A binder to this site on methylated-DNA--protein-cysteine methyltransferase, a DNA repair protein from Pseudomonadota, had to cover a chemically mixed surface. The site was mostly helical and combined long, charged side chains, which are costly to remove from water, with glutamines, small alanines and aromatic rings. Every structure and binding effect described here was predicted by computation, and none was measured.

Target sequence: MPLATHTYPSPLGDLLAVFTARGLGLLEFAGQPRVERELAQVQAARGDAALESTALHAWTAQLGLELSEYFAGRRRRFELPLDLVGTPFQQRVWQALRAIPYGQTWSYAQQAKHIGQPSATRAVAAANGQNKISIVVPCHRVIGSKGQLTGYGGGLPRKAWLLRLEQGTEQGLEPGQQAAPPASPLGVGGA

Starting minibinder, 64 residues: MSEKDYRFLKYFIEEFIKHANGLKEDLKDWREDGAEPPKELLQTFKNALSDDARVIIKILEKNL

Here is the predicted structure of the unmutated complex.
Amino acid sequence: MPLATHTYPSPLGDLLAVFTARGLGLLEFAGQPRVERELAQVQAARGDAALESTALHAWTAQLGLELSEYFAGRRRRFELPLDLVGTPFQQRVWQALRAIPYGQTWSYAQQAKHIGQPSATRAVAAANGQNKISIVVPCHRVIGSKGQLTGYGGGLPRKAWLLRLEQGTEQGLEPGQQAAPPASPLGVGGA
Amino acid sequence: MSEKDYRFLKYFIEEFIKHANGLKEDLKDWREDGAEPPKELLQTFKNALSDDARVIIKILEKNL
């Protein structure tokens, strides 16, 4: 059975969402080269499950509302159900991302310590890069131990923008006081 | 090659190198500690390297 998809506008470009019988399984900026493979992975793992149409309609509307509130600086936590399609290790890493408070950042080492595997920092970084649910599973909140913005599937300008939105909100800034969103879905390759 | 393809190719080459180096350093650490490489971590590196390589190859094929 094909998975349900929906597209949401955002200041950072369109977001493609995929829903499974268990919840939101994928949220990616459009035009990302991994999206086709990620779709295939979610389809292979979840494509046989019936998705109840009333739940799908509710989750589609809920995500739209929550994204609108998030980009307006009014939402710190997402409440919709998530379906973290991945290995047990990936799921532990991605669940740890959800523990990073809004407006804060962790290092990869702090994330590895949080899951009880402090020696697995490099594997944690690799698993973060495999996150299929951008923003809602907040991999943008993990940075290098010296504060450097390393790796983000949506591009470093989007990562920087998301961090500024969250940090600005915690400092009382309105979203309109922040830098304009990047024009390109990937953005120019700033650091 | 388009500017978009150039930026994606460069990005995924850099990601592949980062993951390969990470695995290389972990293999060194595990050997020095007398530890067996944990299978779930090997799987994580395999997945990341495979996905990066697949994108790199796809872009290269498109531009041949």

The starting design presented two helices to the target. On helix 1, binder F8 and F12 rested against target P33, while binder D26 and D29 formed salt bridges with target R122. On helix 2, binder E40, L41 and T44 gathered around target F89, and binder D51, D52 and K58 paired with target R34, E36 and R37 as their charges allowed. Each step was made from the best variant up to that point, called the working design.

In step 1, G22W was predicted to strengthen the association greatly relative to the starting design. Glycine at this helix 1 position had only grazed target R122, whereas tryptophan lay against target R122, A125 and A126. A broad indole ring can cover both an arginine side chain and alanine methyl groups, which probably outweighed the loss of the contact between binder H19 and target A126 and of the salt bridge between binder D52 and target R34. G22W was carried forward.

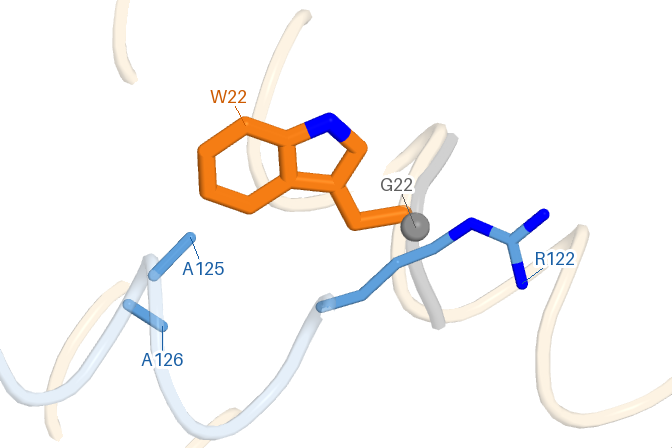
G22W beside target R122, A125 and A126, with the old side chain in gray, the new one in orange and target residues in blue. These views use one predicted model apiece and draw its polar contacts as dashes; some don't hold up in repeat predictions, and the text doesn't count them.

The A48M variant of step 2 was expected to bind less strongly than the working design. On helix 2, methionine pressed against target A126 and Q130, which alanine had scarcely reached. Helix 1 gained contacts, but binder T44 left target A123, binder F45 left target R122, and binder D51 lost its salt bridge to target R37. The longer side chain may have unseated its own helix, and alanine was kept.

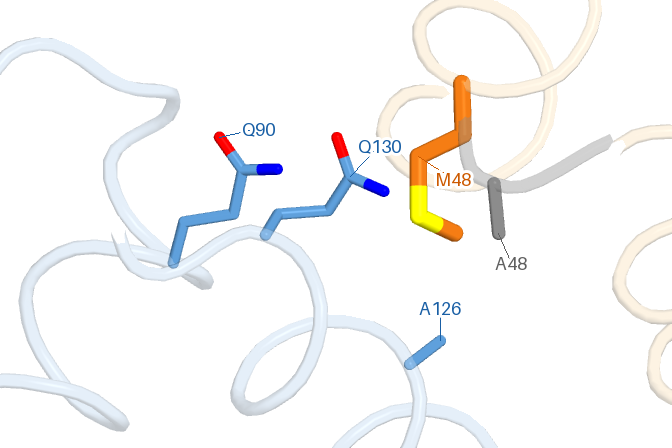
A48M with target Q90, A126 and Q130.

The predicted consequence of L41E, in step 3, was essentially preserved binding. Leucine on helix 2 had contacted target F89, A120 and A123, and glutamate still reached the alanines but not the ring. Its methylene groups apparently supplied enough of the packing in a side chain of similar size. With no advantage evident, leucine stayed.

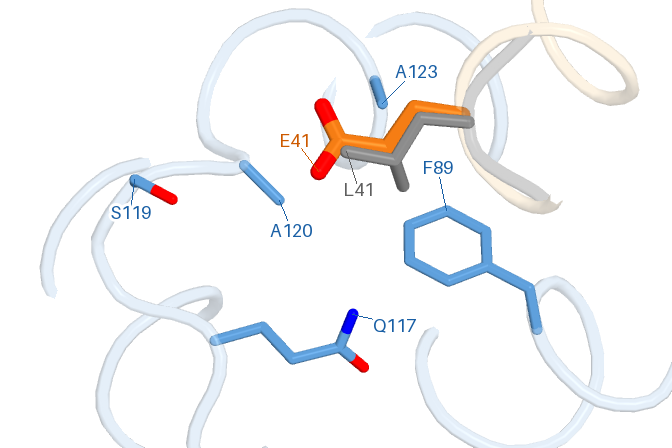
L41E among target F89, Q117, A120 and A123.

Step 4 combined K4R, F12V and S50H, which greatly weakened the modelled association relative to the working design. Binder R4 formed a hydrogen bond to the backbone of target G31, and binder H50 formed one to target R37, where the original residues had made only glancing contact. Binder V12, however, no longer reached target P33. Losing the aromatic ring from the proline was a plausible cause, although the mutations were not separated. None was retained.

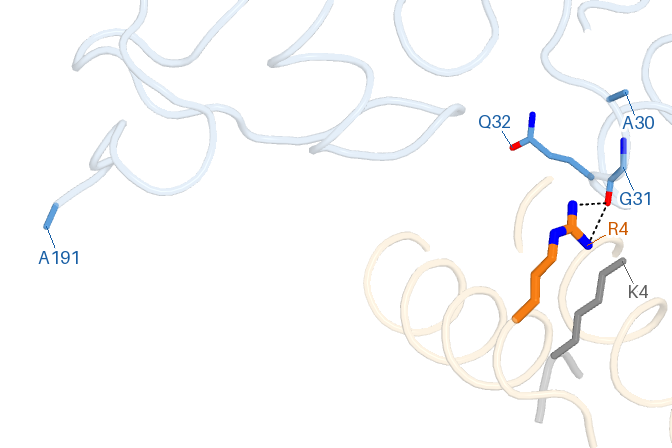
K4R near target A30, G31 and Q32.

In step 5, the F8R variant was predicted to bind less strongly. Arginine on helix 1 kept the contact with target P33 and added a salt bridge to target E36, so the contacts alone did not explain the decline. An exposed ion pair may have been worth less than a phenyl ring against proline. F8 remained in the working design.

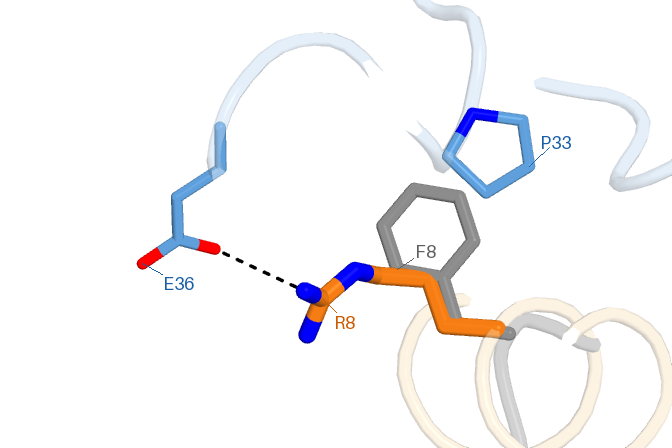
F8R with target P33 and E36, the old binder superimposed on the new pose.

Step 6 introduced F8H, F45T and V55F, and the computed consequence was much weaker binding. Binder H8 stayed on target P33 and hydrogen-bonded to target E36, while binder position 55 moved from target P33 to E36 and R37. Binder T45 lost the packing that phenylalanine had provided against target R122 and A123. The whole binder shifted, gaining contacts along helix 1 but losing others at L41, T44 and D51 on helix 2. No single mutation could be blamed, and all were discarded.

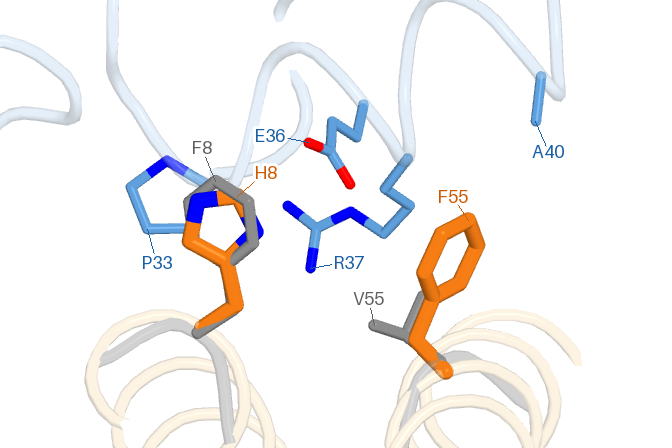
F8H and V55F with target P33, E36 and R37, the old binder superimposed on the new pose.

Relative to the working design, Y11F, W22F and A35G in step 7 did not appreciably alter the predicted association. Binder position 11 still only brushed target Y152, and position 35, in the binder's loop, had no lasting target contact in either form. Binder F22 covered target R122 and A125, while binder H19 returned to target A126. A smaller ring therefore seemed adequate at position 22 in this combination. The working design was unchanged.

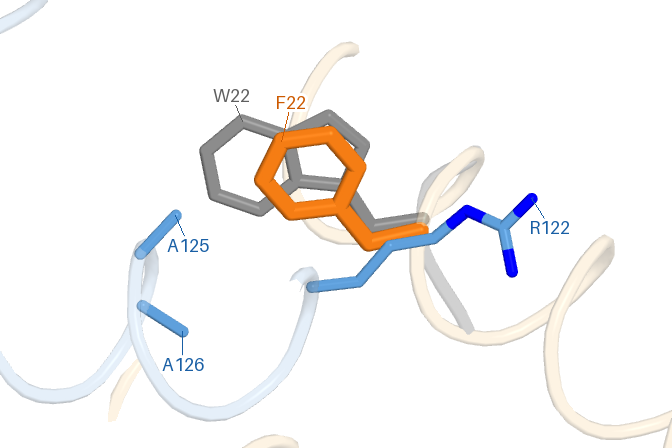
W22F beside target R122, A125 and A126.

The variant of step 8, carrying R7F, F8M and K58Y, was expected to bind less strongly. Binder F7 came only marginally into contact with target P33, and binder M8 took over the packing on that proline. On helix 2, tyrosine gave up the salt bridge from binder K58 to target E36 and found no replacement. Either the lost charge pair or the lost ring at position 8 could have contributed, and the set was dropped.

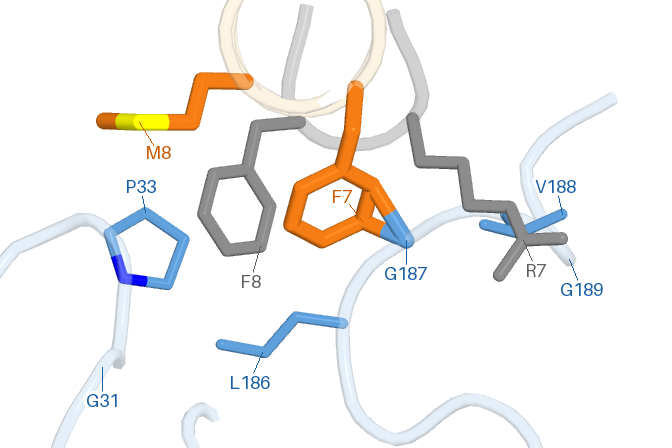
F8M and R7F near target G31, P33 and L186.

In step 9, the predicted consequence of E40Y was greatly weakened binding. Glutamate near the start of helix 2 had lain against target F89, paired with target R92 and hydrogen-bonded to target Q117. Tyrosine kept the F89 and Q117 interactions and reached target A120, but it could not form the salt bridge. Binder L41 also lost its packing on target F89, A120 and A123, suggesting that the ring had displaced its neighbour. E40 was kept.

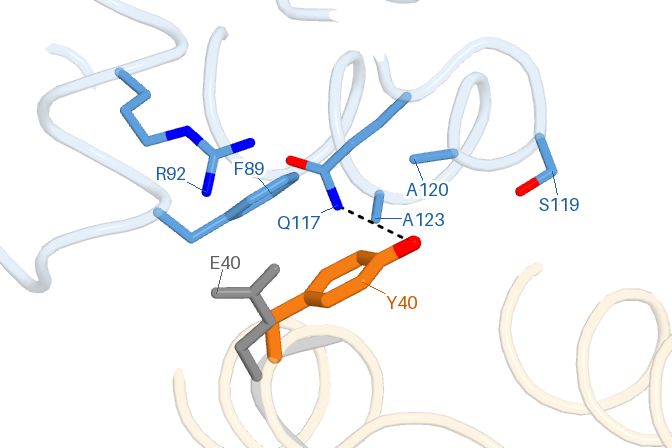
E40Y among target F89, R92, Q117 and A120.

Step 10 brought together F12M, E40W and D51Y, which sharply weakened the computed association relative to the working design. The variant could not be placed reliably on the target, so its contacts were unknown. The replaced binder residues had supplied a ring against target P33 and acidic partners for target R92 and R37. Removing these together probably undermined both ends of the interface, and none of the mutations was adopted.

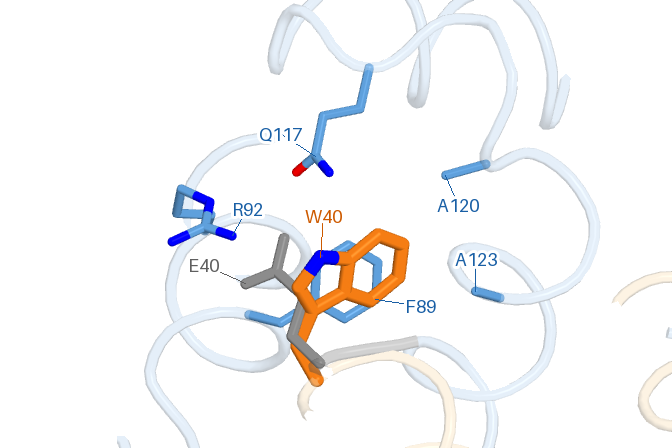
E40W with target F89, R92, Q117 and A120.

The S50R variant of step 11 was predicted to bind less strongly. Serine on helix 2 had sat just within reach of target R37, whereas arginine made no persistent target contact. Target R37 also switched its salt bridge from binder D51 to binder D52. An added positive charge nearby may have disturbed its preferred pairing, and serine was retained.

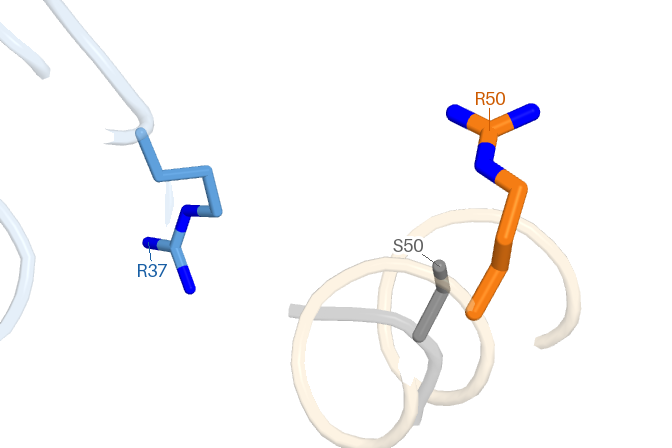
S50R and target R37.

The modelled consequence of L41F, in step 12, was much weaker binding. No dependable arrangement of the complex emerged, leaving the new contacts undefined. Leucine had fitted against target F89, A120 and A123. Because glutamate had been tolerated here, the bulk and rigidity of the phenyl ring were a likelier problem than polarity. The working design kept leucine.

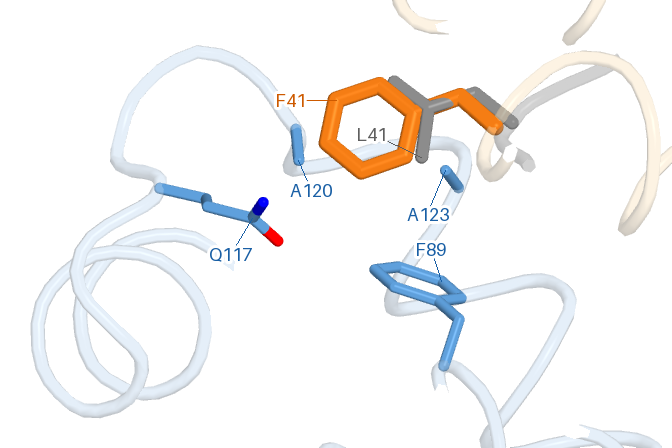
L41F among target F89, Q117, A120 and A123.

In step 13, D26S greatly weakened the predicted association relative to the working design. Aspartate on helix 1 had both rested against target R122 and formed a salt bridge with it. The variant's position on the target was uncertain, but a short, neutral serine could not have replaced that charge pairing, which probably accounted for the loss. D26 stayed.

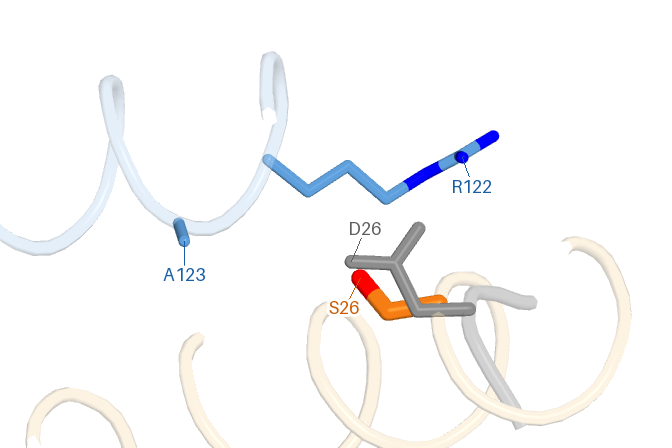
D26S beside target R122 and A123.

The D26E variant of step 14 was expected to bind far less strongly than the working design. It too lacked a trustworthy bound structure, although glutamate preserved the charge and added only a methylene group. Together with the serine result, this suggested that target R122 required a carboxylate at the particular reach of aspartate. The mutation was rejected.

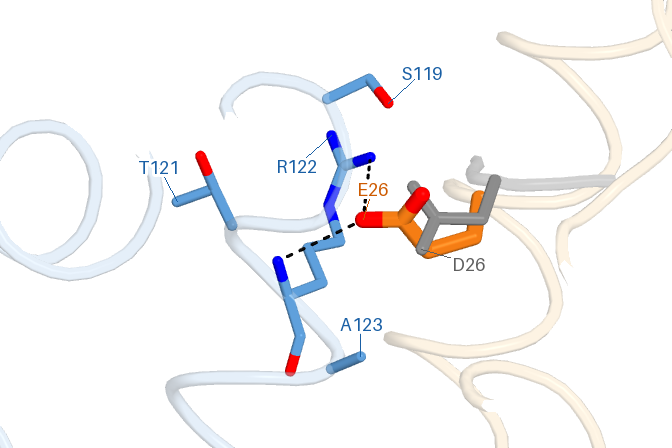
D26E near target S119, T121, R122 and A123.

Step 15 combined E25W, N47T and R54E, and the predicted consequence was strengthened binding. Binder W25 lay against target R122, as glutamate had, but offered a broader surface. Binder T47 remained at the fringe of target T87 and Q90. On the same helix, binder R54 had placed a positive charge next to target R37, and E54 turned that repulsion into a salt bridge. Binder Y11 and E15 also gained polar interactions with target R34, and binder V55 met target R37. The charge reversal was a reasonable explanation, but its share was not isolated. All three mutations entered the working design.

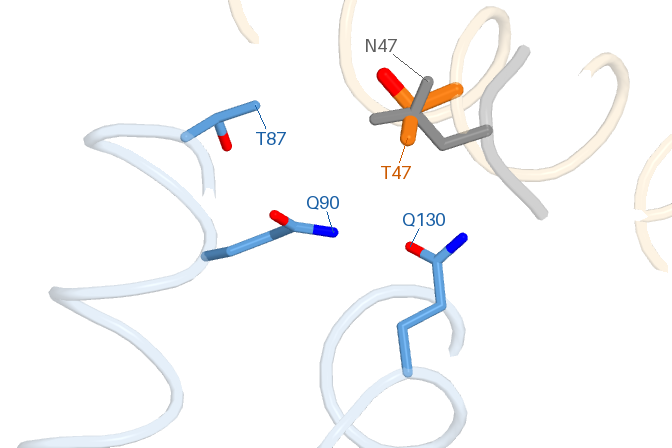
N47T with target T87, Q90 and Q130.

Relative to this working design, E40F in step 16 greatly weakened the computed association. Phenylalanine contacted target F89, Q117 and A120 but made neither the salt bridge to target R92 nor the hydrogen bond to target Q117. As with tyrosine, binder L41 came away from target F89, A120 and A123. The repeated pattern suggested that a ring here cost both the charge pair and the neighbouring packing. Glutamate was again retained.

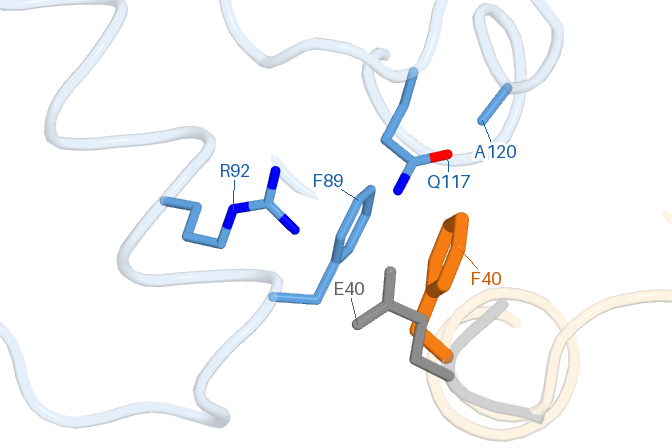
E40F among target F89, R92, Q117 and A120.

In step 17, the V55D variant was predicted to bind far more strongly. Aspartate on helix 2 kept valine's contact with target R37 and added a salt bridge to it. Binder E54 now lay against the same arginine, binder D51 gained a backbone hydrogen bond with it, and binder T47 hydrogen-bonded to target Q130. This acidic cluster apparently more than compensated for contacts that binder Y11 and F12 lost around target P33 and R34. V55D was carried forward.

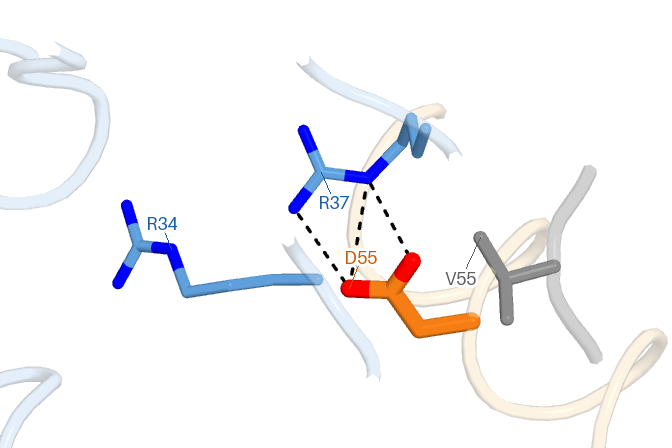
V55D beside target R34 and R37.

The computed consequence of D55T, in step 18, was greatly weakened binding. Threonine lost the salt bridge and only skimmed target R37. Binder T47 and D51 lost their hydrogen bonds to target Q130, and binder K58 parted from target E36, although helix 1 recovered some contacts. Since both valine and its polar counterpart threonine fared much worse than aspartate, negative charge seemed to be the important property. D55 was kept.

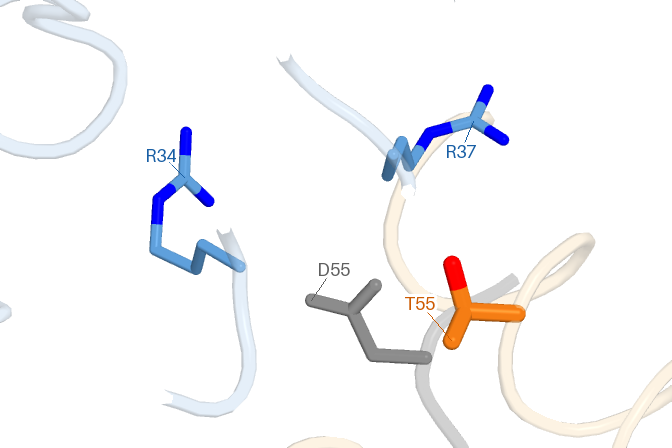
D55T beside target R34 and R37.

The best design overall was that of step 17, carrying G22W, E25W, N47T, R54E and V55D. It was predicted to bind far more strongly than the starting design, and its interface was modelled with confidence.

Final sequence: MSEKDYRFLKYFIEEFIKHANWLKWDLKDWREDGAEPPKELLQTFKTALSDDAEDIIKILEKNL

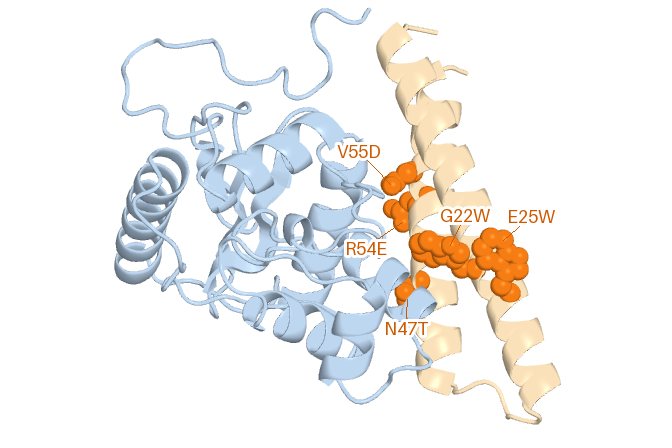
The whole final complex, with the target in pale blue, the binder in pale orange and side chains that differ from the start as orange spheres.

The predictions favored a binder that met the target's arginines with well-placed acids and supported those pairs with nonpolar packing. At target R122, this meant aspartate specifically at binder position 26, accompanied by D29, and an aromatic ring at position 22, with binder W25 and F45 also lying against the arginine. At target R37, it meant aspartate at binder position 55 beside D51 and E54. Around target F89 and R92, it meant glutamate at binder position 40 and a medium-sized side chain such as leucine at position 41. Phenylalanines at binder positions 8 and 12 against target P33, and binder K58 opposite target E36, also appeared useful, although the evidence for positions 12 and 58 came only from combined mutations. The predictions argued against aromatic rings at binder positions 40 and 41, a longer or neutral side chain at 26, methionine at 48, arginine at 8 or 50, and the loss of negative charge at 55.